# Side-chain replacements in a nanobody against an anti-sigma factor antagonist

The target was an anti-sigma factor antagonist from Bacteroidaceae, possibly a single domain of it. Its modelled site was a mostly helical surface with adjoining loops.

Target sequence: MEIKIENTGDRIVVSLIGRLDTITVGELEQQVLPLLKAGTDMLFDCNGLEYISSSGLRLILLAHKKLSASEGRLALSNVAPSIKSIFDMTGFTSLLNFE

Starting nanobody: EVQLQESGGGLVQAGGSLRLSCAASGSGPKLLFSGWYRQAPGKQREVVAVILDPDFIFYVDSVKGRFTISRDNAKNTVYLQMNSLKPEDTAVYYCNVIGRNPNLEFEWGKGTLVTVSS

Folding the sequences together gives this model.
């Protein structure tokens, strides 16, 4: 899995490339958790995201909860239909922000 | 195919308690994800509480401290204990589950109606 993080001044963009699963989720967590500061506007760019497991969903929900609780925001973009259907099945689509 | 049977709803006065149950068949012996959802009249179905394996639990803020989600994996059953109920908790409550089979296709059940009177 490849992770690219860019701070654009207004927003932190985290590009996810490959598979977000039990093997790879720890790397993403280590890079993302320190960035979940109060007021942070974070975007997960999912253009390269091919797969998400329950471990990946948990991390997304954790990041969403932390940012929402601290006047920040998590959004997801470029989510492939197969990945979007996982959010639909779990009922998280109405909870999360998609751009 | 997963089949869901929600039960335990009813009419209760504000401040009261109800316990909802959801029996899941066809999901296999280990549930990866278990959740409770609700749909109030004229609104979209929203998440109430979820359990993600192994022990991550998430509650929507409006129910935190009042509702408790739990599961019994031996029975493939998910529970929602609802305490200190408020009229705004009135909705049809649905459960949903995902087993470790990633190709599961499932349909929402009919749900169980919870009505909280003031």
């Amino acid at each position: 899995m490849e992770i690219k993080i860019e701070n654009t001044g207004d927003r932190i963009v985290v590009s996810l490339i490959g598979r977000l699963d039990t093997i790879t989720v720890g790397e993403l967590e280590q890079q993302v958790l320190p960035l979940l500061k109060a007021g942070t506007d974070m975007l997960f760019d999912c253009n390269g995201l091919e797969y998400i497991s329950s471990s990946g969903l948990r991390l997304i929900l954790l990041a969403h909860k932390k940012l929402s609780a601290s006047e920040g925001r998590l959004a997801l973009s470029n989510v492939a239909p197969s990945i979007k259907s996982i959010f639909d099945m779990t009922g998280f689509t109405s909870l999360l922000n998609f751009e | 195919e997963v089949q869901l049977q929600e039960s335990g709803g009813g009419l209760v006065q504000a401040g009261g308690s109800l316990r909802l149950s959801c029996a899941a068949s066809g999901s296999g012996p280990k549930l990866l994800f278990s959740g409770w959802y609700r749909q109030a009249p004229g609104k979209q179905r929203e998440v109430v509480a979820v359990i993600l394996d192994p022990d991550f639990i998430f509650y929507v803020d409006s129910v935190k401290g009042r509702f408790t989600i739990s599961r019994d994996n031996a029975k493939n059953t998910v529970y929602l204990q609802m305490n200190s109920l408020k009229p705004e908790d009135t909705a049809v409550y649905y459960c949903n589950v995902i087993g470790r089979n990633p190709n599961l296709e499932f349909e929402w059940g009919k749900g169980t109606l919870v009505t909280v009177s003031s």

All structures and effects on binding were computed rather than measured. Numbering is sequential along each chain, and residues belong to the nanobody unless assigned to the target.

## F33I

F33 lay in CDR1 of the starting design, which had no reliable pose to reveal contacts. F33I shifted predicted binding favorably and became the running best. I33 rested against target F92, suggesting that the smaller, branched side chain fitted beside this aromatic ring.

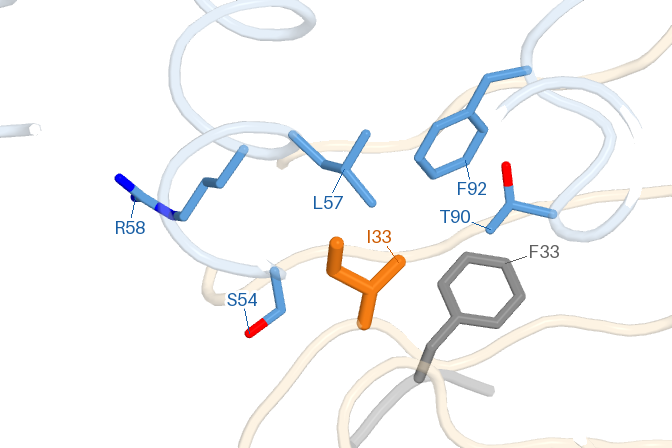
F33I near target S54, L57, R58, T90 and F92, with the old side chain gray, the new orange and target residues blue. The close-ups each come from a single predicted structure, whose polar contacts are dashed; the description keeps to bonds found in a majority of the models.

## F106S

F106 in CDR3 contacted target M89 and T90. Replacing it with serine was predicted to compromise binding. No reliable pose remained, so this early interface probably depended on the ring's nonpolar contacts.

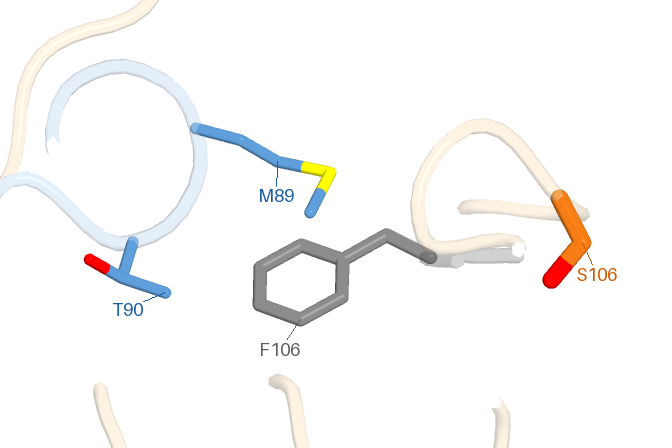
F106S laid onto the earlier pose, beside target M89 and T90.

## F56L, R100D and E105T

F56 in CDR2 touched target L61, L62 and K65; R100 and E105 in CDR3 had no steady partners. The replacements gave a far better predicted binder and were carried forward.

L56 retained target L62 and K65, T105 remained free, and D100 hydrogen-bonded to target S54, including its backbone. L104 gained contacts with target Y51 and L57. Aspartate's ability to accept hydrogen bonds may have seated CDR3, although no replacement was tested alone.

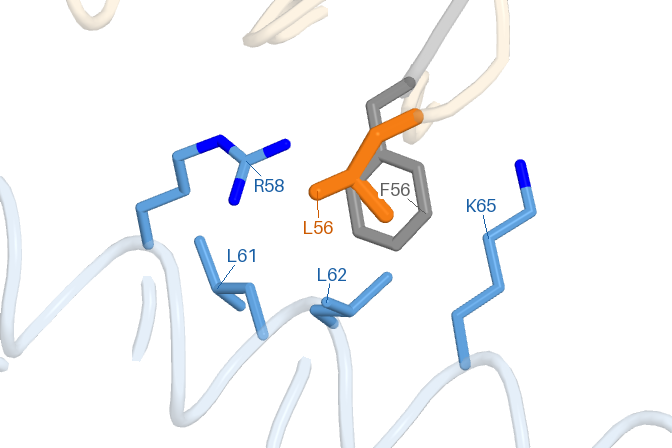
F56L beside target R58, L61, L62 and K65.

## D55S, L56R, I98S and L104E

In CDR2, D55 grazed target K65 and L56 met target L62 and K65. In CDR3, I98 touched target T90, while L104 lay against target S53, S54, L57 and I86. Predicted binding deteriorated sharply, and the mutant had no dependable pose. Making three hydrophobic contact residues polar or charged probably removed too much packing.

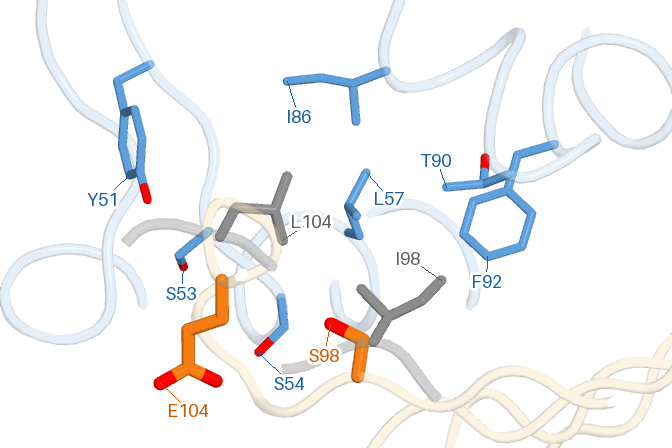
L104E and I98S laid onto the earlier pose, near target L57, I86, T90 and F92.

## D55F, D100G and L104G

D55 bordered target K65, D100 bonded to target S54, and L104 reached target L57 and I86. These replacements weakened the modelled interaction. The backbones of F55 and G100 bonded to target K65 and S54, respectively, but G104 lost contact. P102 took over some of leucine's partners, apparently without compensating fully.

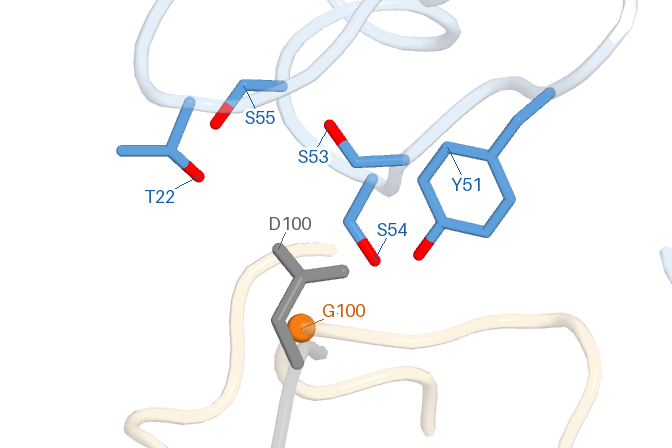
D100G near target T22, Y51, S53, S54 and S55.

## N103G

N103 in CDR3 only brushed target Y51. Predicted binding by the mutant resembled that of the running best, which was retained. Glycine made the same glancing contact, suggesting that the amide contributed little.

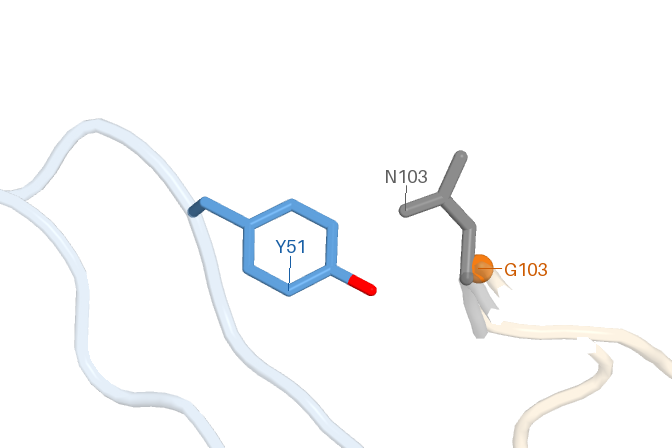
N103G beside target Y51.

## P102A

P102 in CDR3 had no persistent target contact. Alanine shifted predicted binding unfavorably. Its backbone bonded to target Y51, but the hydrogen bonds from D100 to target S54 and from L104 to target Y51 disappeared. Proline's rigid ring may have held its neighbors in position.

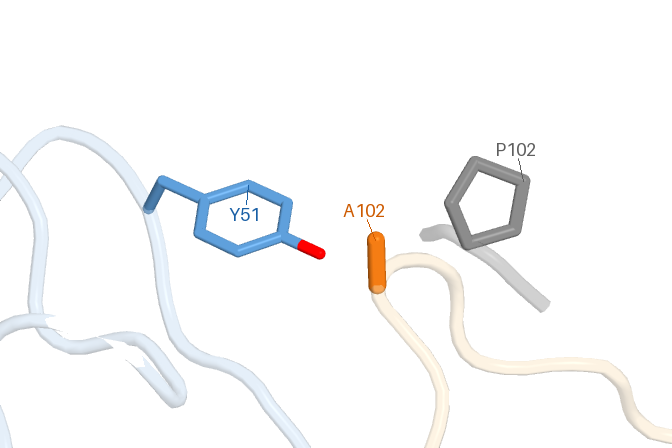
P102A beside target Y51.

## N101I

N101 in CDR3 also lacked a steady partner. Isoleucine here was predicted to impair binding. It made no lasting contact either, so the contacts did not explain the loss.

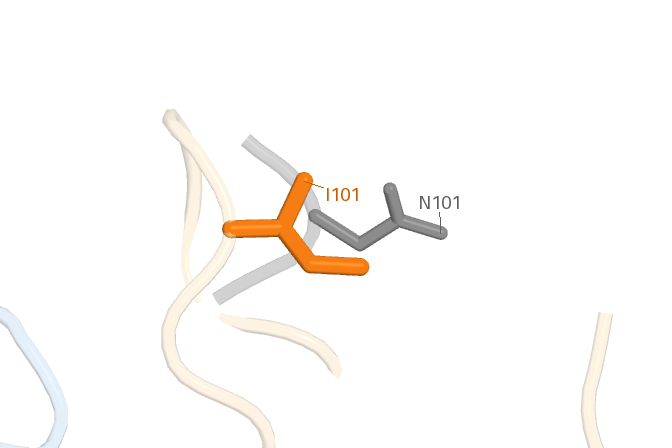
N101I, with no target residue close enough to draw.

## F58G

F58 in CDR2 lay across target L61, H64, K65 and L95. F58G left a far poorer predicted binder. Glycine only skimmed target L61 and L95, while V50 lost target F92 and L52 lost target L61. In this sequence, new contacts by L56 and D100 apparently could not make up for the ring's removal.

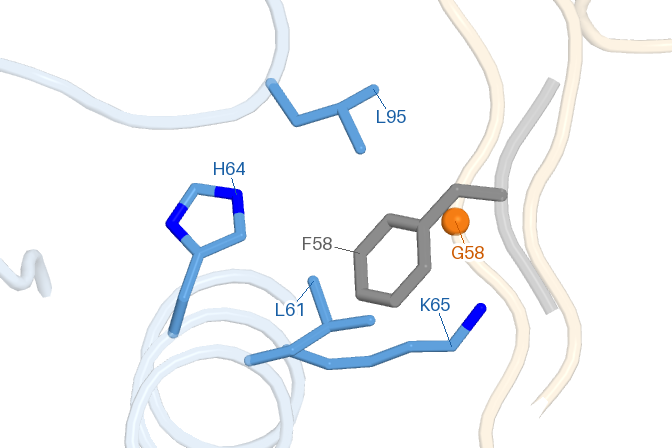
F58G beside target L61, H64, K65 and L95.

## I57A, G99L, D100E and F106T

The backbone of I57 in CDR2 bonded to target K65. In CDR3, G99 grazed target S54, D100 bonded to it, and F106 covered target M89 and T90. Computed binding deteriorated greatly.

A57 kept its backbone bond and L99 gained one to target S54, but E100 and T106 made only faint contacts. The longer acid and the missing ring were both plausible causes.

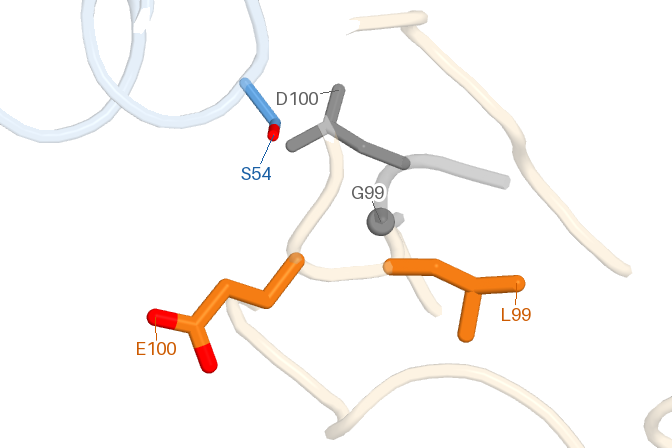
D100E and G99L near target S54, with the old binder laid onto the new pose.

## I57S and F58G

I57 bonded through its backbone to target K65, while F58 spanned target L61, H64, K65 and L95. The pair of replacements strengthened the predicted interaction and entered the running best.

S57 kept the bond, and G58 again made little contact. However, V50 gained target L95, L52 gained target F92, and D53 gained target R58. Since F58G alone had fared badly in the same parent, I57S made the difference in that setting, perhaps by letting CDR2 settle differently.

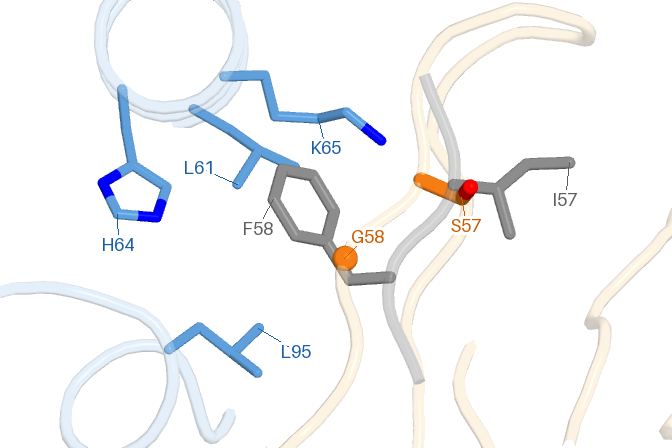
F58G and I57S beside target L61, H64, K65 and L95.

## S57Q and N103L

S57 bonded to target K65, and N103 now rested on target I86. The mutant's predicted binding trailed far behind the running best. Q57 preserved the backbone bond, but L103 only grazed target I86 and M89. I33 and V50 lost target F92, and framework Y37 lost target T90, suggesting a wider displacement.

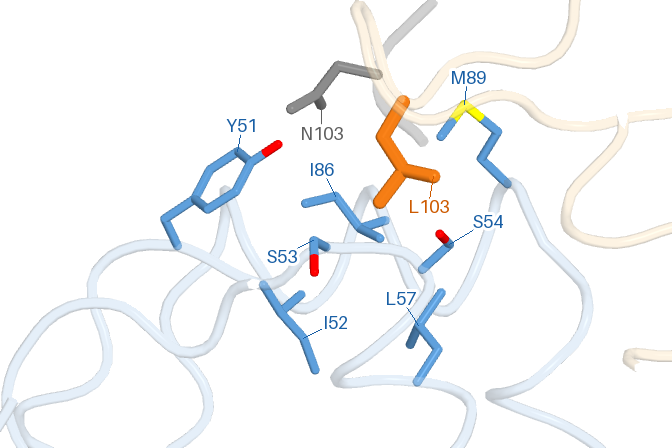
N103L near target Y51, L57, I86 and M89.

## L52D and S57Y

L52 in CDR2 contacted target R58 and F92, while S57 bonded to target K65. The replacements shifted predicted binding very unfavorably. D52 formed a salt bridge with target R58 but lost target F92, and Y57 exchanged the backbone bond for packing. The new charge pair probably could not repay those losses.

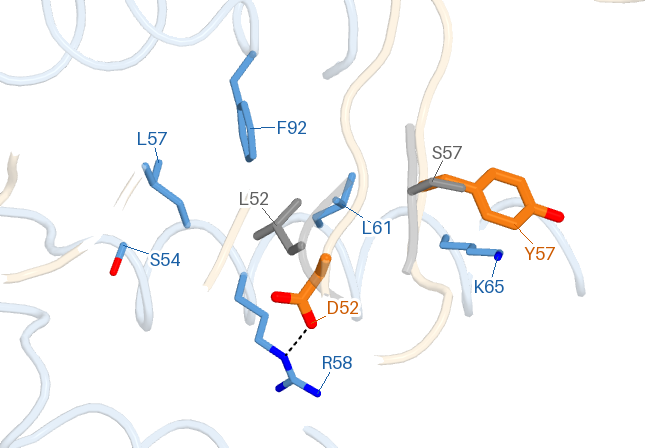
L52D and S57Y near target R58, K65 and F92.

## S57G, Y59F, G99A and D100S

In CDR2, S57 bonded to target K65 and Y59 brushed target L95. G99 and D100 hydrogen-bonded to target S54, and D100 also to target T22. The replacements were predicted to compromise binding severely.

Positions 57 and 59 kept their contacts, whereas A99 and S100 disengaged and I33 lost packing. This pointed toward the CDR3 changes without isolating them.

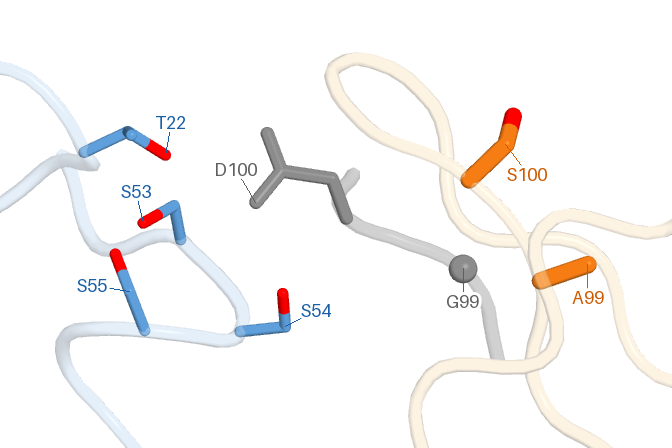
D100S and G99A near target T22, S53, S54 and S55.

## L56W and N103G

L56 nestled against target R58, L61 and L62, and N103 against target I86. The mutant was a much poorer predicted binder. W56 touched target K65 instead, and G103 only skimmed target Y51. Tryptophan may have been too bulky, but N103G, neutral earlier, now also removed a contact.

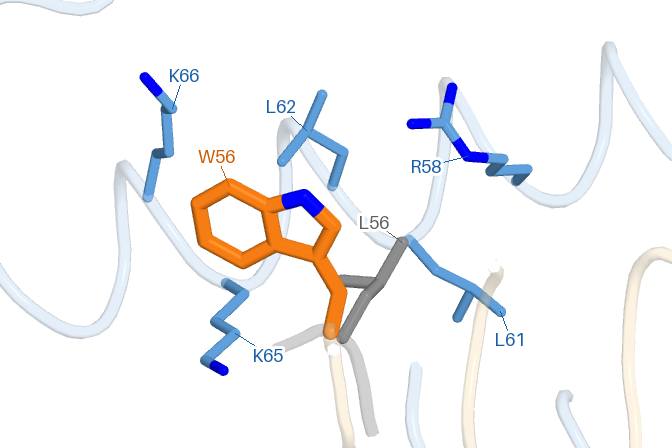
L56W near target R58, L61, L62, K65 and K66.

## L31N, G99I, N101I and F106S

L31 in CDR1 had no steady partner, nor by now did F106. G99 hydrogen-bonded to target S54, and N101 to target Y51. Predicted binding improved, and all four replacements were kept.

I101 packed against target Y51, S53, S54 and I86, while I99 lost contact and N31 grazed target R58. S106 and I98 met target M89, and Y37 bonded to the backbone of target G91. N101I and F106S had each been unfavorable alone in earlier designs. The altered interface had probably brought position 101 within reach and made the ring at 106 dispensable.

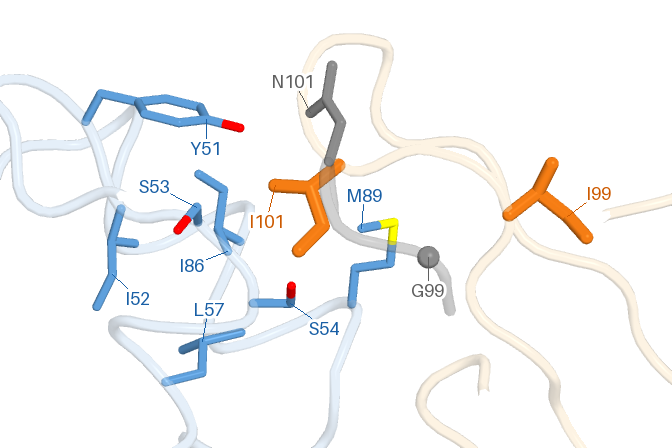
N101I and G99I near target Y51, S53, S54 and I86.

## D55G and N103R

Neither D55 nor N103 now held a steady contact. Replacing them left the predicted interaction about the same, and the mutant was not kept. G55 brushed target K65 and R103 remained free, consistent with peripheral positions.

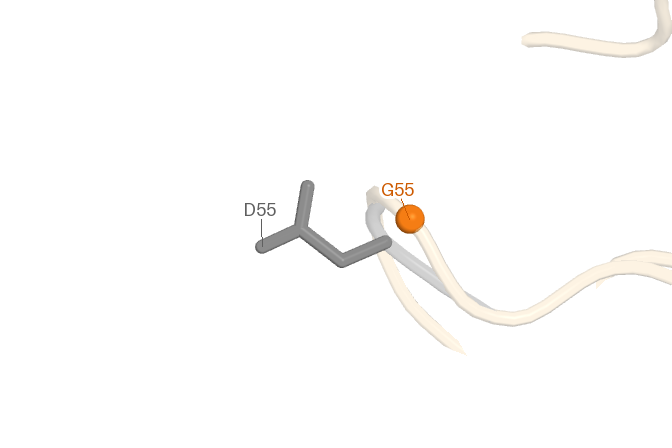
D55G, with no target residue close enough to draw.

## The resulting design

The best design overall carried L31N, F33I, F56L, I57S, F58G, G99I, R100D, N101I, E105T and F106S. It had a confidently modelled interface and far better predicted binding than the start.

Final sequence: EVQLQESGGGLVQAGGSLRLSCAASGSGPKNLISGWYRQAPGKQREVVAVILDPDLSGYVDSVKGRFTISRDNAKNTVYLQMNSLKPEDTAVYYCNVIIDIPNLTSEWGKGTLVTVSS

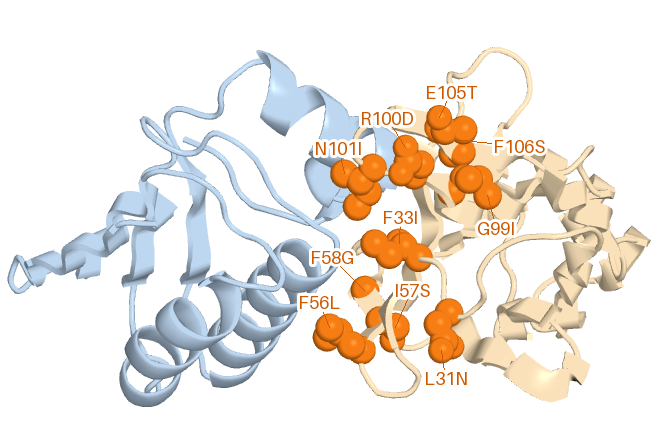
The final complex, with the target pale blue, the nanobody pale orange and side chains that differ from the start as orange spheres.

The predictions favored medium-sized aliphatic side chains on two patches. In CDR2, V50, L52 and L56 covered target L57, R58, L61, L62, F92 and L95. In CDR3, I98, I101 and L104 covered the surface around target Y51, I86, M89 and T90, with P102 beside target Y51 and I33 of CDR1 against target S54. Polar contacts complemented this packing: acidic D53 paired with target R58, Y37 bonded to target G91, and the S57 backbone bonded to target K65.

The predictions disfavored removing proline at 102, as well as combinations that put charge at 52, 56 or 104, tryptophan at 56 or glycine at 104. Glycine at 58 was favored only with serine at 57, and preferences at 101 and 106 appeared to depend on the surrounding sequence, so such replacements were best judged together with their neighbors.